Antibody variants against a helical site on an IS3 family transposase

A tyrosine stands out on one helix of the target, an IS3 family transposase from Enterobacterales, shown here as what may be a single domain. The site around it includes a proline, several aliphatic side chains and a scattering of lysines. The binder is an antibody Fv of 234 residues.

Target sequence: MSGKRYSEEFKEDAVRQVIADKLSVPATAAKLGITTHSLYSWIKKAGKGSSSSKPDAEISQLKKALERITDERDALKKAEAYFIARSE

Starting Fv: VH: QVQLQQSGPRLVRPSQTLSLTCAISGDSITTTSSTWSWIRQSPSRGLEWLGRTYYYERFHNDYAVSVKSRITVNPDTSRNQFTLQLNSVTPEDTALYYCARLFFLEYSEVFDYWGQGTLVTVSS VL: QSALTQPASVSGSPGQSITISCTGTSSNIGGDDFVSWYQQHPDKAPKVLLYDVNKRPSGVSSRFSGSKSGNTASLTISGLQAEDQADYHCSSLDSNGFDVFGGGTKLTVL

Backbone model:
Amino acid sequence: MSGKRYSEEFKEDAVRQVIADKLSVPATAAKLGITTHSLYSWIKKAGKGSSSSKPDAEISQLKKALERITDERDALKKAEAYFIARSE
Amino acid sequence: QVQLQQSGPRLVRPSQTLSLTCAISGDSITTTSSTWSWIRQSPSRGLEWLGRTYYYERFHNDYAVSVKSRITVNPDTSRNQFTLQLNSVTPEDTALYYCARLFFLEYSEVFDYWGQGTLVTVSS
Amino acid sequence: QSALTQPASVSGSPGQSITISCTGTSSNIGGDDFVSWYQQHPDKAPKVLLYDVNKRPSGVSSRFSGSKSGNTASLTISGLQAEDQADYHCSSLDSNGFDVFGGGTKLTVL
């Protein structure tokens, strides 16, 4: 239901499923019965960290997951750039 | 590398059904980290997202409000493809139709791979 | 009519900087930092240029930059080159989490 309020623990779990478990945002939203807009917003806030009142342990876990996913994405981007350069 | 290859008729008469197919290579339609979308482009409206299909335990669909009553997106796992069906078309549905993959990039999802585009004309 | 407003066209000379605006509402651009820009050359599909307002995918020149203030996002192209002549589309998310686009801006390099 739109406008439904969710606990911080629920939001953190939803974000973890996208970042750590590599589910797409629409798929995670469907699984949890939430809107994709809400989930996008929660992911954005988790990435910034400063607007969250999450426990320190949960924040550290999310930051580690985000860092790992960012490293994997950057590695894939380097491979993509190499492929594009070779296509020229 | 992911490639999206479109097919389907380019001319459709008013009131009929527009039907297009997008074949996927280099990825799977059941990949849970990917979302498969239809987008169209016209001079009067620019780019317009129409709908998507995505897989978790089963396929799910979301449709734009503007076309929700007329649209169906059908995934086909055996052929690794998905189709657009738009019913009861009018000349306003004349557009360049694209399929595209939605991919997660840090805090956003963006359309990183697109089909070649299919210009569909709705005319008597 | 598009959900986001862009100028229909802009022009600039090689070496100049130009800015393309994208104006929405508090329910899309003004609500979140979910703004992307796509570059589209003639007869080609759009290509991701920027995401998350100002982030560049690998392979995109640092001449492309983005910003947002209130309900308006901006794409700035510095050191304008002939190959920058293209259509530019902004996008954001609506309150349902669905993609919305601007009407597109045609950039002409003089």

None of these antibodies has been made or assayed, and their structures and binding effects alike are computed. Numbering runs sequentially along each chain and follows no antibody convention. Each step mutates the parent, meaning the best design so far, and is judged against it.

In the starting model, heavy-chain CDR-H1 and CDR-H2 cover the target from L23 to K31, while CDR-H3 reaches target V18, V25, Y40 and I43. The light-chain loops follow the target from T36 to K48.

1. Light-chain S95D puts a carboxylate in CDR-L3, where the serine only grazes target H37. Predicted binding is essentially unchanged. Position 95 now forms a backbone-mediated hydrogen bond with H37, and heavy-chain Y107 picks up target I43. The new bond may do little more than replace one with water, and the parent keeps its serine.

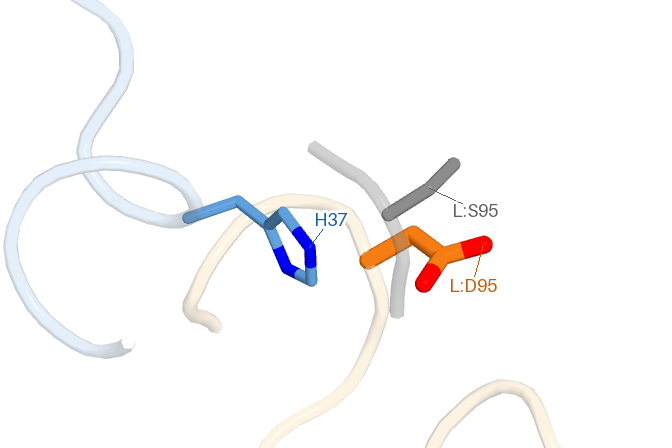
Light-chain S95D beside target H37, with the old side chain in gray, the new one in orange and the target in blue. Only one of the repeated predictions is pictured each time, with dashes for its possible hydrogen bonds; the text counts only contacts that most of the models share.

2. Heavy-chain F104N exchanges a CDR-H3 phenylalanine, which rests against target V18, V25 and I43, for a small amide. Predicted affinity is lower, and the mutation is dropped. The variant cannot be placed reliably on the target, so its contacts are unknown. A polar side chain is probably a poor partner for this aliphatic patch.

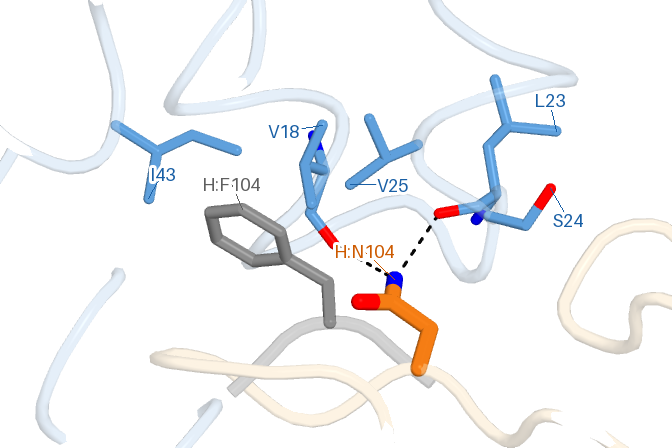
Heavy-chain F104N among target V18, V25 and I43.

3. In CDR-H2, heavy-chain Y54D replaces a tyrosine that lies on target P26 and A27. The mutation is predicted to diminish binding and is not kept. No dependable model of the complex emerges. Aromatic rings stack well against proline, and a short, charged aspartate presumably cannot supply that flat surface.

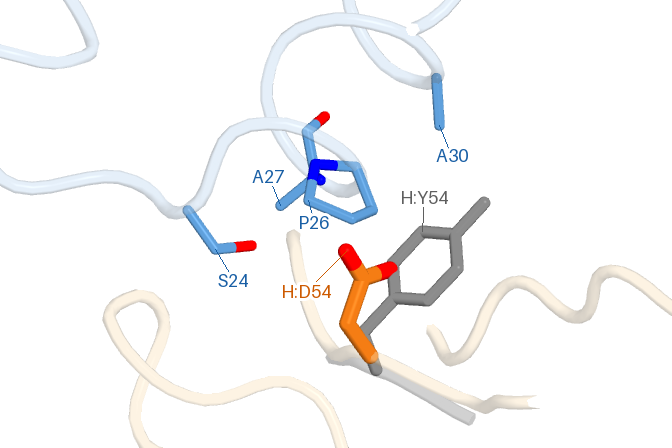
Heavy-chain Y54D, overlaid on the parent's pose, near target P26 and A27.

4. Light-chain F34Y adds a hydroxyl to a CDR-L1 ring in contact with target Y40, S41 and K44. Predicted binding is improved, and this variant becomes the parent. The tyrosine still leans on Y40 and K44 and now hydrogen-bonds to the Y40 backbone, while heavy-chain Y107 gains contact with target I43. The benefit likely comes from adding a polar anchor while retaining the aromatic ring.

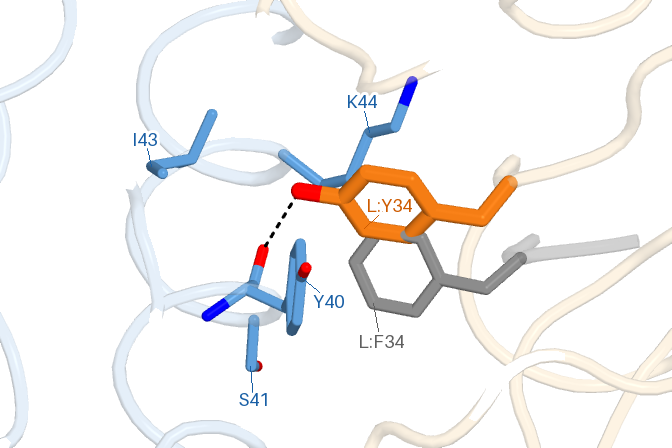
Light-chain F34Y with target Y40, S41, I43 and K44.

5. Heavy-chain R52F substitutes a phenyl ring for the CDR-H2 arginine that presses against target P26. Predicted affinity is much lower, so the parent stands. The binding geometry is too uncertain to show new contacts. Although proline often suits an aromatic partner, this position may need the reach and flexibility of arginine.

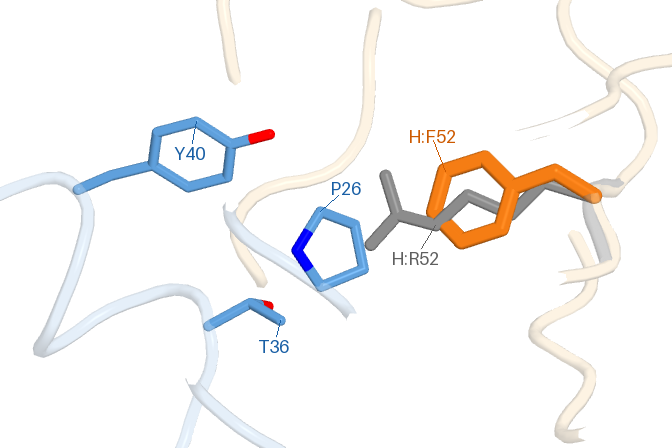
Heavy-chain R52F, overlaid on the parent's pose, with target P26, T36 and Y40.

6. Heavy-chain R52E reverses the charge of the same arginine beside target P26. This is predicted to be very harmful, and arginine stays. Again the complex has no trustworthy arrangement. Since both a hydrophobic ring and an acid fare badly, the position plausibly depends on arginine's particular combination of length, charge and hydrogen-bond donors.

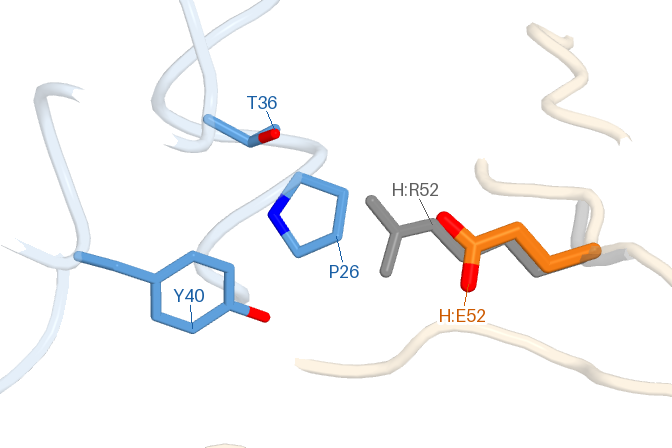
Heavy-chain R52E, overlaid on the parent's pose, with target P26, T36 and Y40.

7. Heavy-chain Y54R places a long cation where the tyrosine covers target P26 and A27. Predicted binding is sharply reduced, and the variant is set aside. Its position on the target is unresolved. Together with step 3, the result suggests that loss of the ring matters, since neither charge substitutes for it.

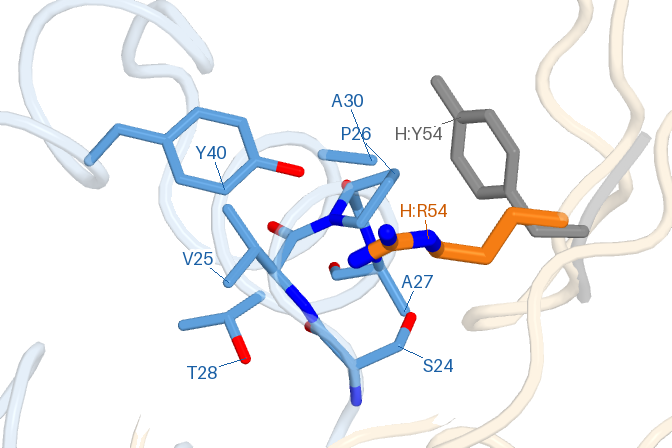
Heavy-chain Y54R, overlaid on the parent's pose, near target P26, A27 and A30.

8. This step combines heavy-chain Y107D with light-chain G97A. In the parent, the CDR-H3 tyrosine touches target I19, I43 and G47 and has a backbone hydrogen bond with K44, while the CDR-L3 glycine skims target T36, H37 and Y40. The pair is predicted to diminish binding greatly and is discarded. No reliable complex is available to inspect. Aspartate may leave the isoleucines uncovered, or the added methyl may crowd the helix, but the two effects cannot be separated.

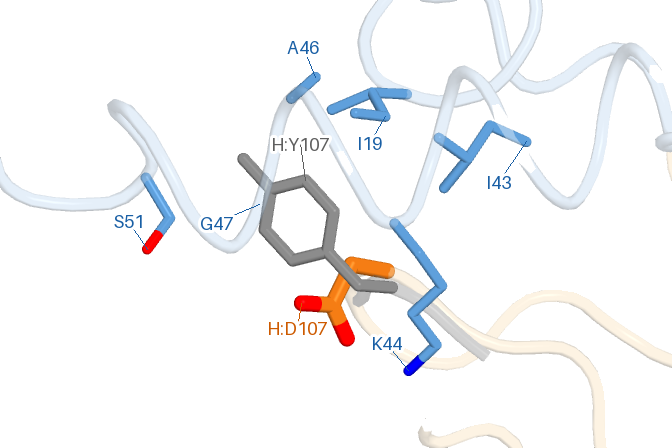
Heavy-chain Y107D, overlaid on the parent's pose, with target I19, I43, K44 and G47.

9. Heavy-chain T35Q and H60V are made together. The CDR-H1 threonine lightly brushes target S24 and P26, and the CDR-H2 histidine sits against target A30. Predicted affinity is far lower, and neither mutation is retained. The model gives no clear placement for this variant. Glutamine could be too long for the space near P26 and valine too short to reach A30, though either alone might account for the loss.

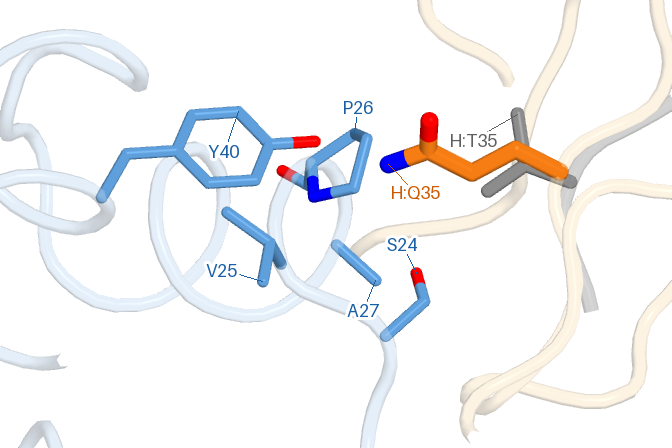
Heavy-chain T35Q, overlaid on the parent's pose, near target S24 and P26.

10. Light-chain D33V removes a charge from CDR-L1, where the aspartate lies against target K44 and shares a backbone hydrogen bond with it. The mutation is predicted to be harmless but offers no clear gain, so the parent remains. Valine preserves that bond and contacts target H37, which also gains a backbone hydrogen bond with light-chain S27. The tolerance may reflect a main-chain interaction that either side chain can support.

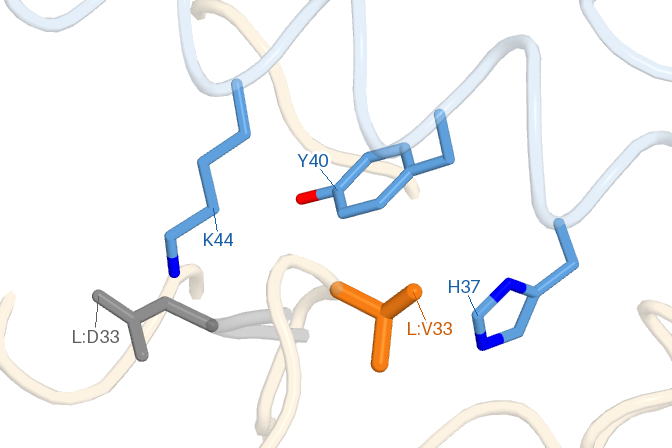
Light-chain D33V, with the parent overlaid on the variant's pose, beside target H37, Y40 and K44.

11. Heavy-chain H60Q and Y107E alter, respectively, the histidine on target A30 and the tyrosine that meets target I19, I43, K44 and G47. Predicted binding is greatly reduced, and both are rejected. New contacts cannot be assigned with confidence. An acid at position 107 may be mismatched with the isoleucines despite the nearby lysine, as in step 8. However, this variant also shares the loss of histidine with step 9, so the cause remains open.

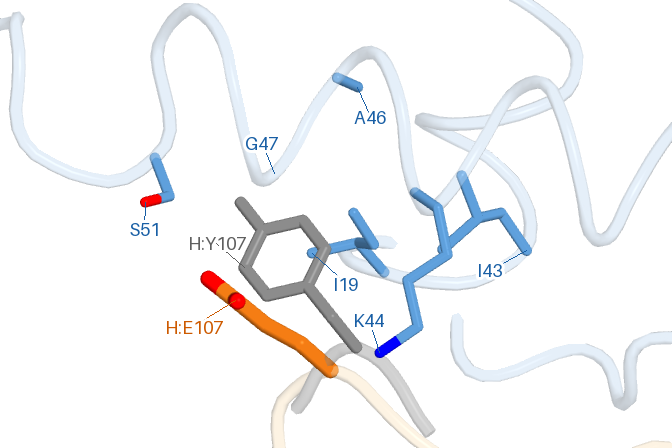
Heavy-chain Y107E, overlaid on the parent's pose, with target I19, I43, K44 and G47.

12. Heavy-chain T31S trims a methyl group from a CDR-H1 residue that has no persistent contact with the target. The mutation is predicted to boost binding and passes into the parent. Serine likewise makes no lasting contact, but nearby heavy-chain S33 gains a hydrogen bond to the backbone of target K22. The effect seems indirect, perhaps because an unbranched residue lets the loop settle differently.

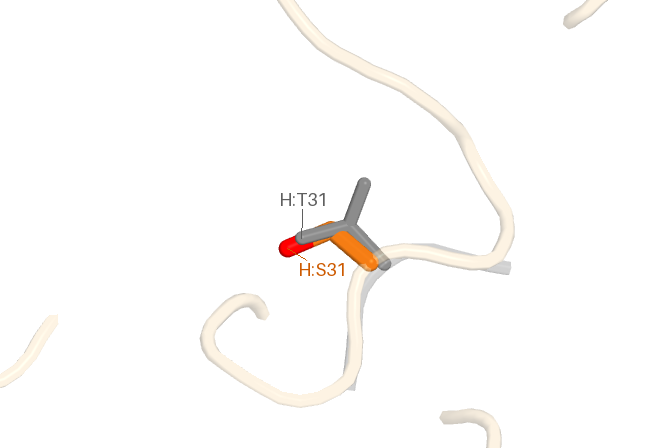
Heavy-chain T31S, with no target residue near enough to be drawn.

13. Heavy-chain Y56W enlarges a CDR-H2 ring that touches target L23 and K31, while heavy-chain F104L shrinks the residue lying against target V18, I19, V25 and I43. Predicted affinity is higher, and both mutations are carried forward. Tryptophan holds L23 and K31 and extends to target A27, whereas leucine retains V18 and I19. The broader indole may add useful packing, and leucine, unlike the asparagine of step 2, keeps its patch nonpolar. Neither mutation can be credited separately.

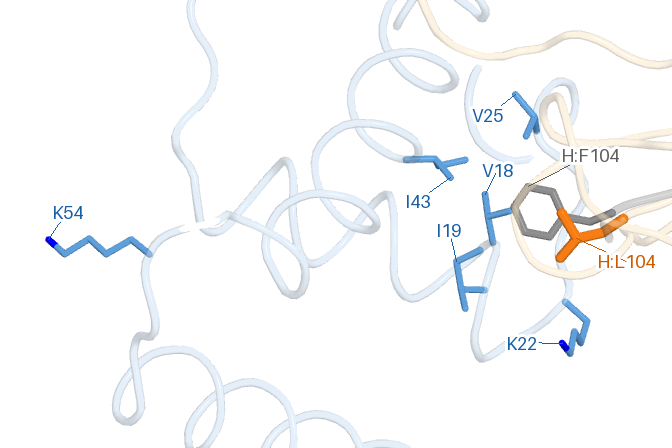
Heavy-chain F104L among target V18, I19, V25 and I43.

14. Heavy-chain E109I is paired with light-chain G97L. The CDR-H3 glutamate rests on target V25 and hydrogen-bonds to both the V25 backbone and target Y40, and the glycine makes only glancing contact with target T36, H37 and Y40. Together they are predicted to be severely harmful, leaving the parent in place. No credible bound structure results. Isoleucine cannot reproduce the carboxylate's hydrogen bonds, and leucine may not fit where glycine does, so either could be responsible.

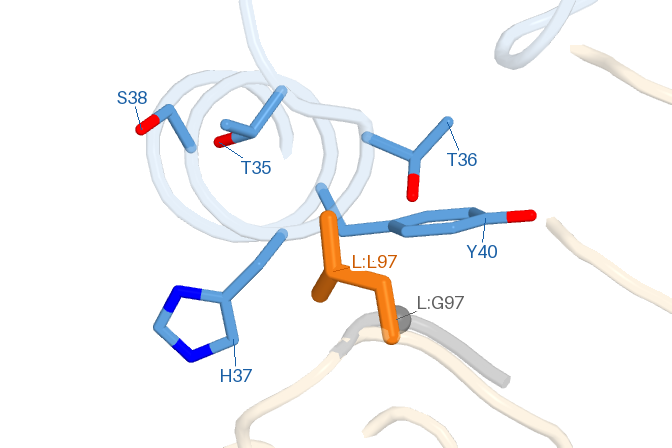
Light-chain G97L, overlaid on the parent's pose, beside target T36, H37 and Y40.

15. Heavy-chain E109Y and light-chain S95N replace the glutamate bonded to target V25 and Y40 and the serine at the edge of target H37. Predicted affinity is much lower, and the pair is not adopted. The tyrosine lies against target V18, V25 and Y40 without the glutamate's hydrogen bonds, and asparagine still only grazes H37. Heavy-chain S33 and Y107 gain packing with target K22 and G47, respectively, but heavy-chain T35 loses target P26, heavy-chain L104 loses V18, and light-chain D32 loses S41. Because position 95 tolerates aspartate in step 1, the likelier cause is the lost hydrogen bonding and added bulk at position 109.

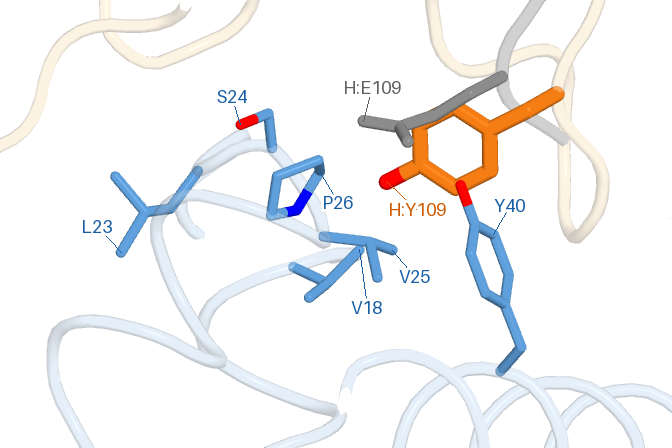
Heavy-chain E109Y with target V18, V25 and Y40.

16. Heavy-chain W56E and light-chain L93S make two hydrophobic positions polar. The tryptophan spans target L23, A27 and K31, and the CDR-L3 leucine abuts target Y40. Predicted binding is reduced, and the parent is retained. Glutamate reaches A27 and K31 but loses L23, and serine scarcely meets Y40. Elsewhere, heavy-chain T32 gains a backbone hydrogen bond with target S24, heavy-chain Y107 and E109 settle against target G47 and Y40, and heavy-chain T35 loses target P26. These adjustments apparently fail to repay the lost nonpolar contact, though each mutation's share is unknown.

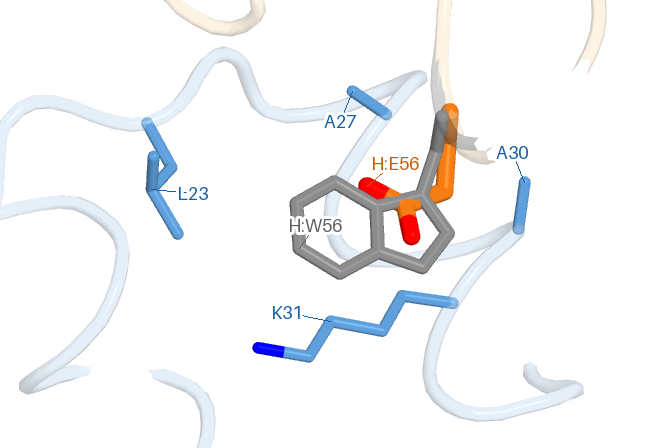
Heavy-chain W56E with target L23, A27, A30 and K31.

The best design overall is the product of step 13, carrying light-chain F34Y and heavy-chain T31S, Y56W and F104L. Its predicted affinity is far higher than that of the starting Fv, and its interface is modelled with confidence.

Final Fv: VH: QVQLQQSGPRLVRPSQTLSLTCAISGDSITSTSSTWSWIRQSPSRGLEWLGRTYYWERFHNDYAVSVKSRITVNPDTSRNQFTLQLNSVTPEDTALYYCARLFLLEYSEVFDYWGQGTLVTVSS VL: QSALTQPASVSGSPGQSITISCTGTSSNIGGDDYVSWYQQHPDKAPKVLLYDVNKRPSGVSSRFSGSKSGNTASLTISGLQAEDQADYHCSSLDSNGFDVFGGGTKLTVL

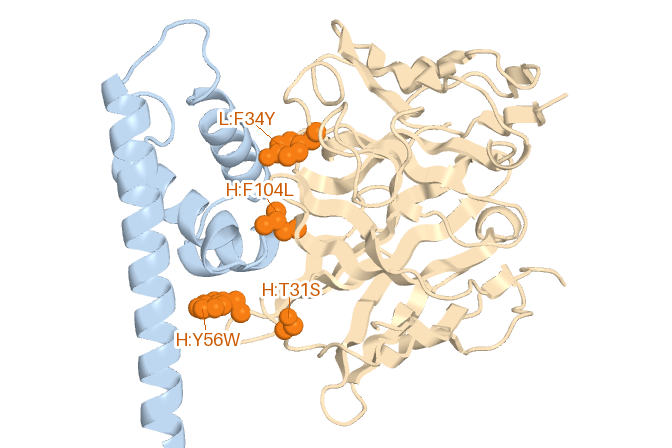
The whole final complex, with the target in pale blue, the binder in pale orange and the side chains that differ from the start as orange spheres.

Against this target, the predictions favor nonpolar coverage secured by well-placed hydrogen bonds. Around target P26 and A27, they favor arginine at heavy-chain 52 and tyrosine at heavy-chain 54, with a large aromatic at heavy-chain 56 extending to target L23. The patch of target V18, I19 and I43 is best served by a hydrophobic residue at heavy-chain 104 and tyrosine at heavy-chain 107. Target Y40 is held by a tyrosine at light-chain 34 that bonds to its backbone, a leucine at light-chain 93, and a glutamate at heavy-chain 109 that also engages the target V25 backbone. Just outside the interface, serine is preferred to threonine at heavy-chain 31.

The predictions disfavor phenylalanine or glutamate at heavy-chain 52, charged residues at heavy-chain 54 and a small polar residue at heavy-chain 104. On the weaker evidence of paired mutations, they also argue against acids at heavy-chain 56 or 107, against enlarging light-chain G97, and against replacing heavy-chain T35, H60 or E109 or light-chain L93. Light-chain 33 and 95 appear more permissive, and adding negative charge is no general route to higher predicted affinity, despite the lysines around the site.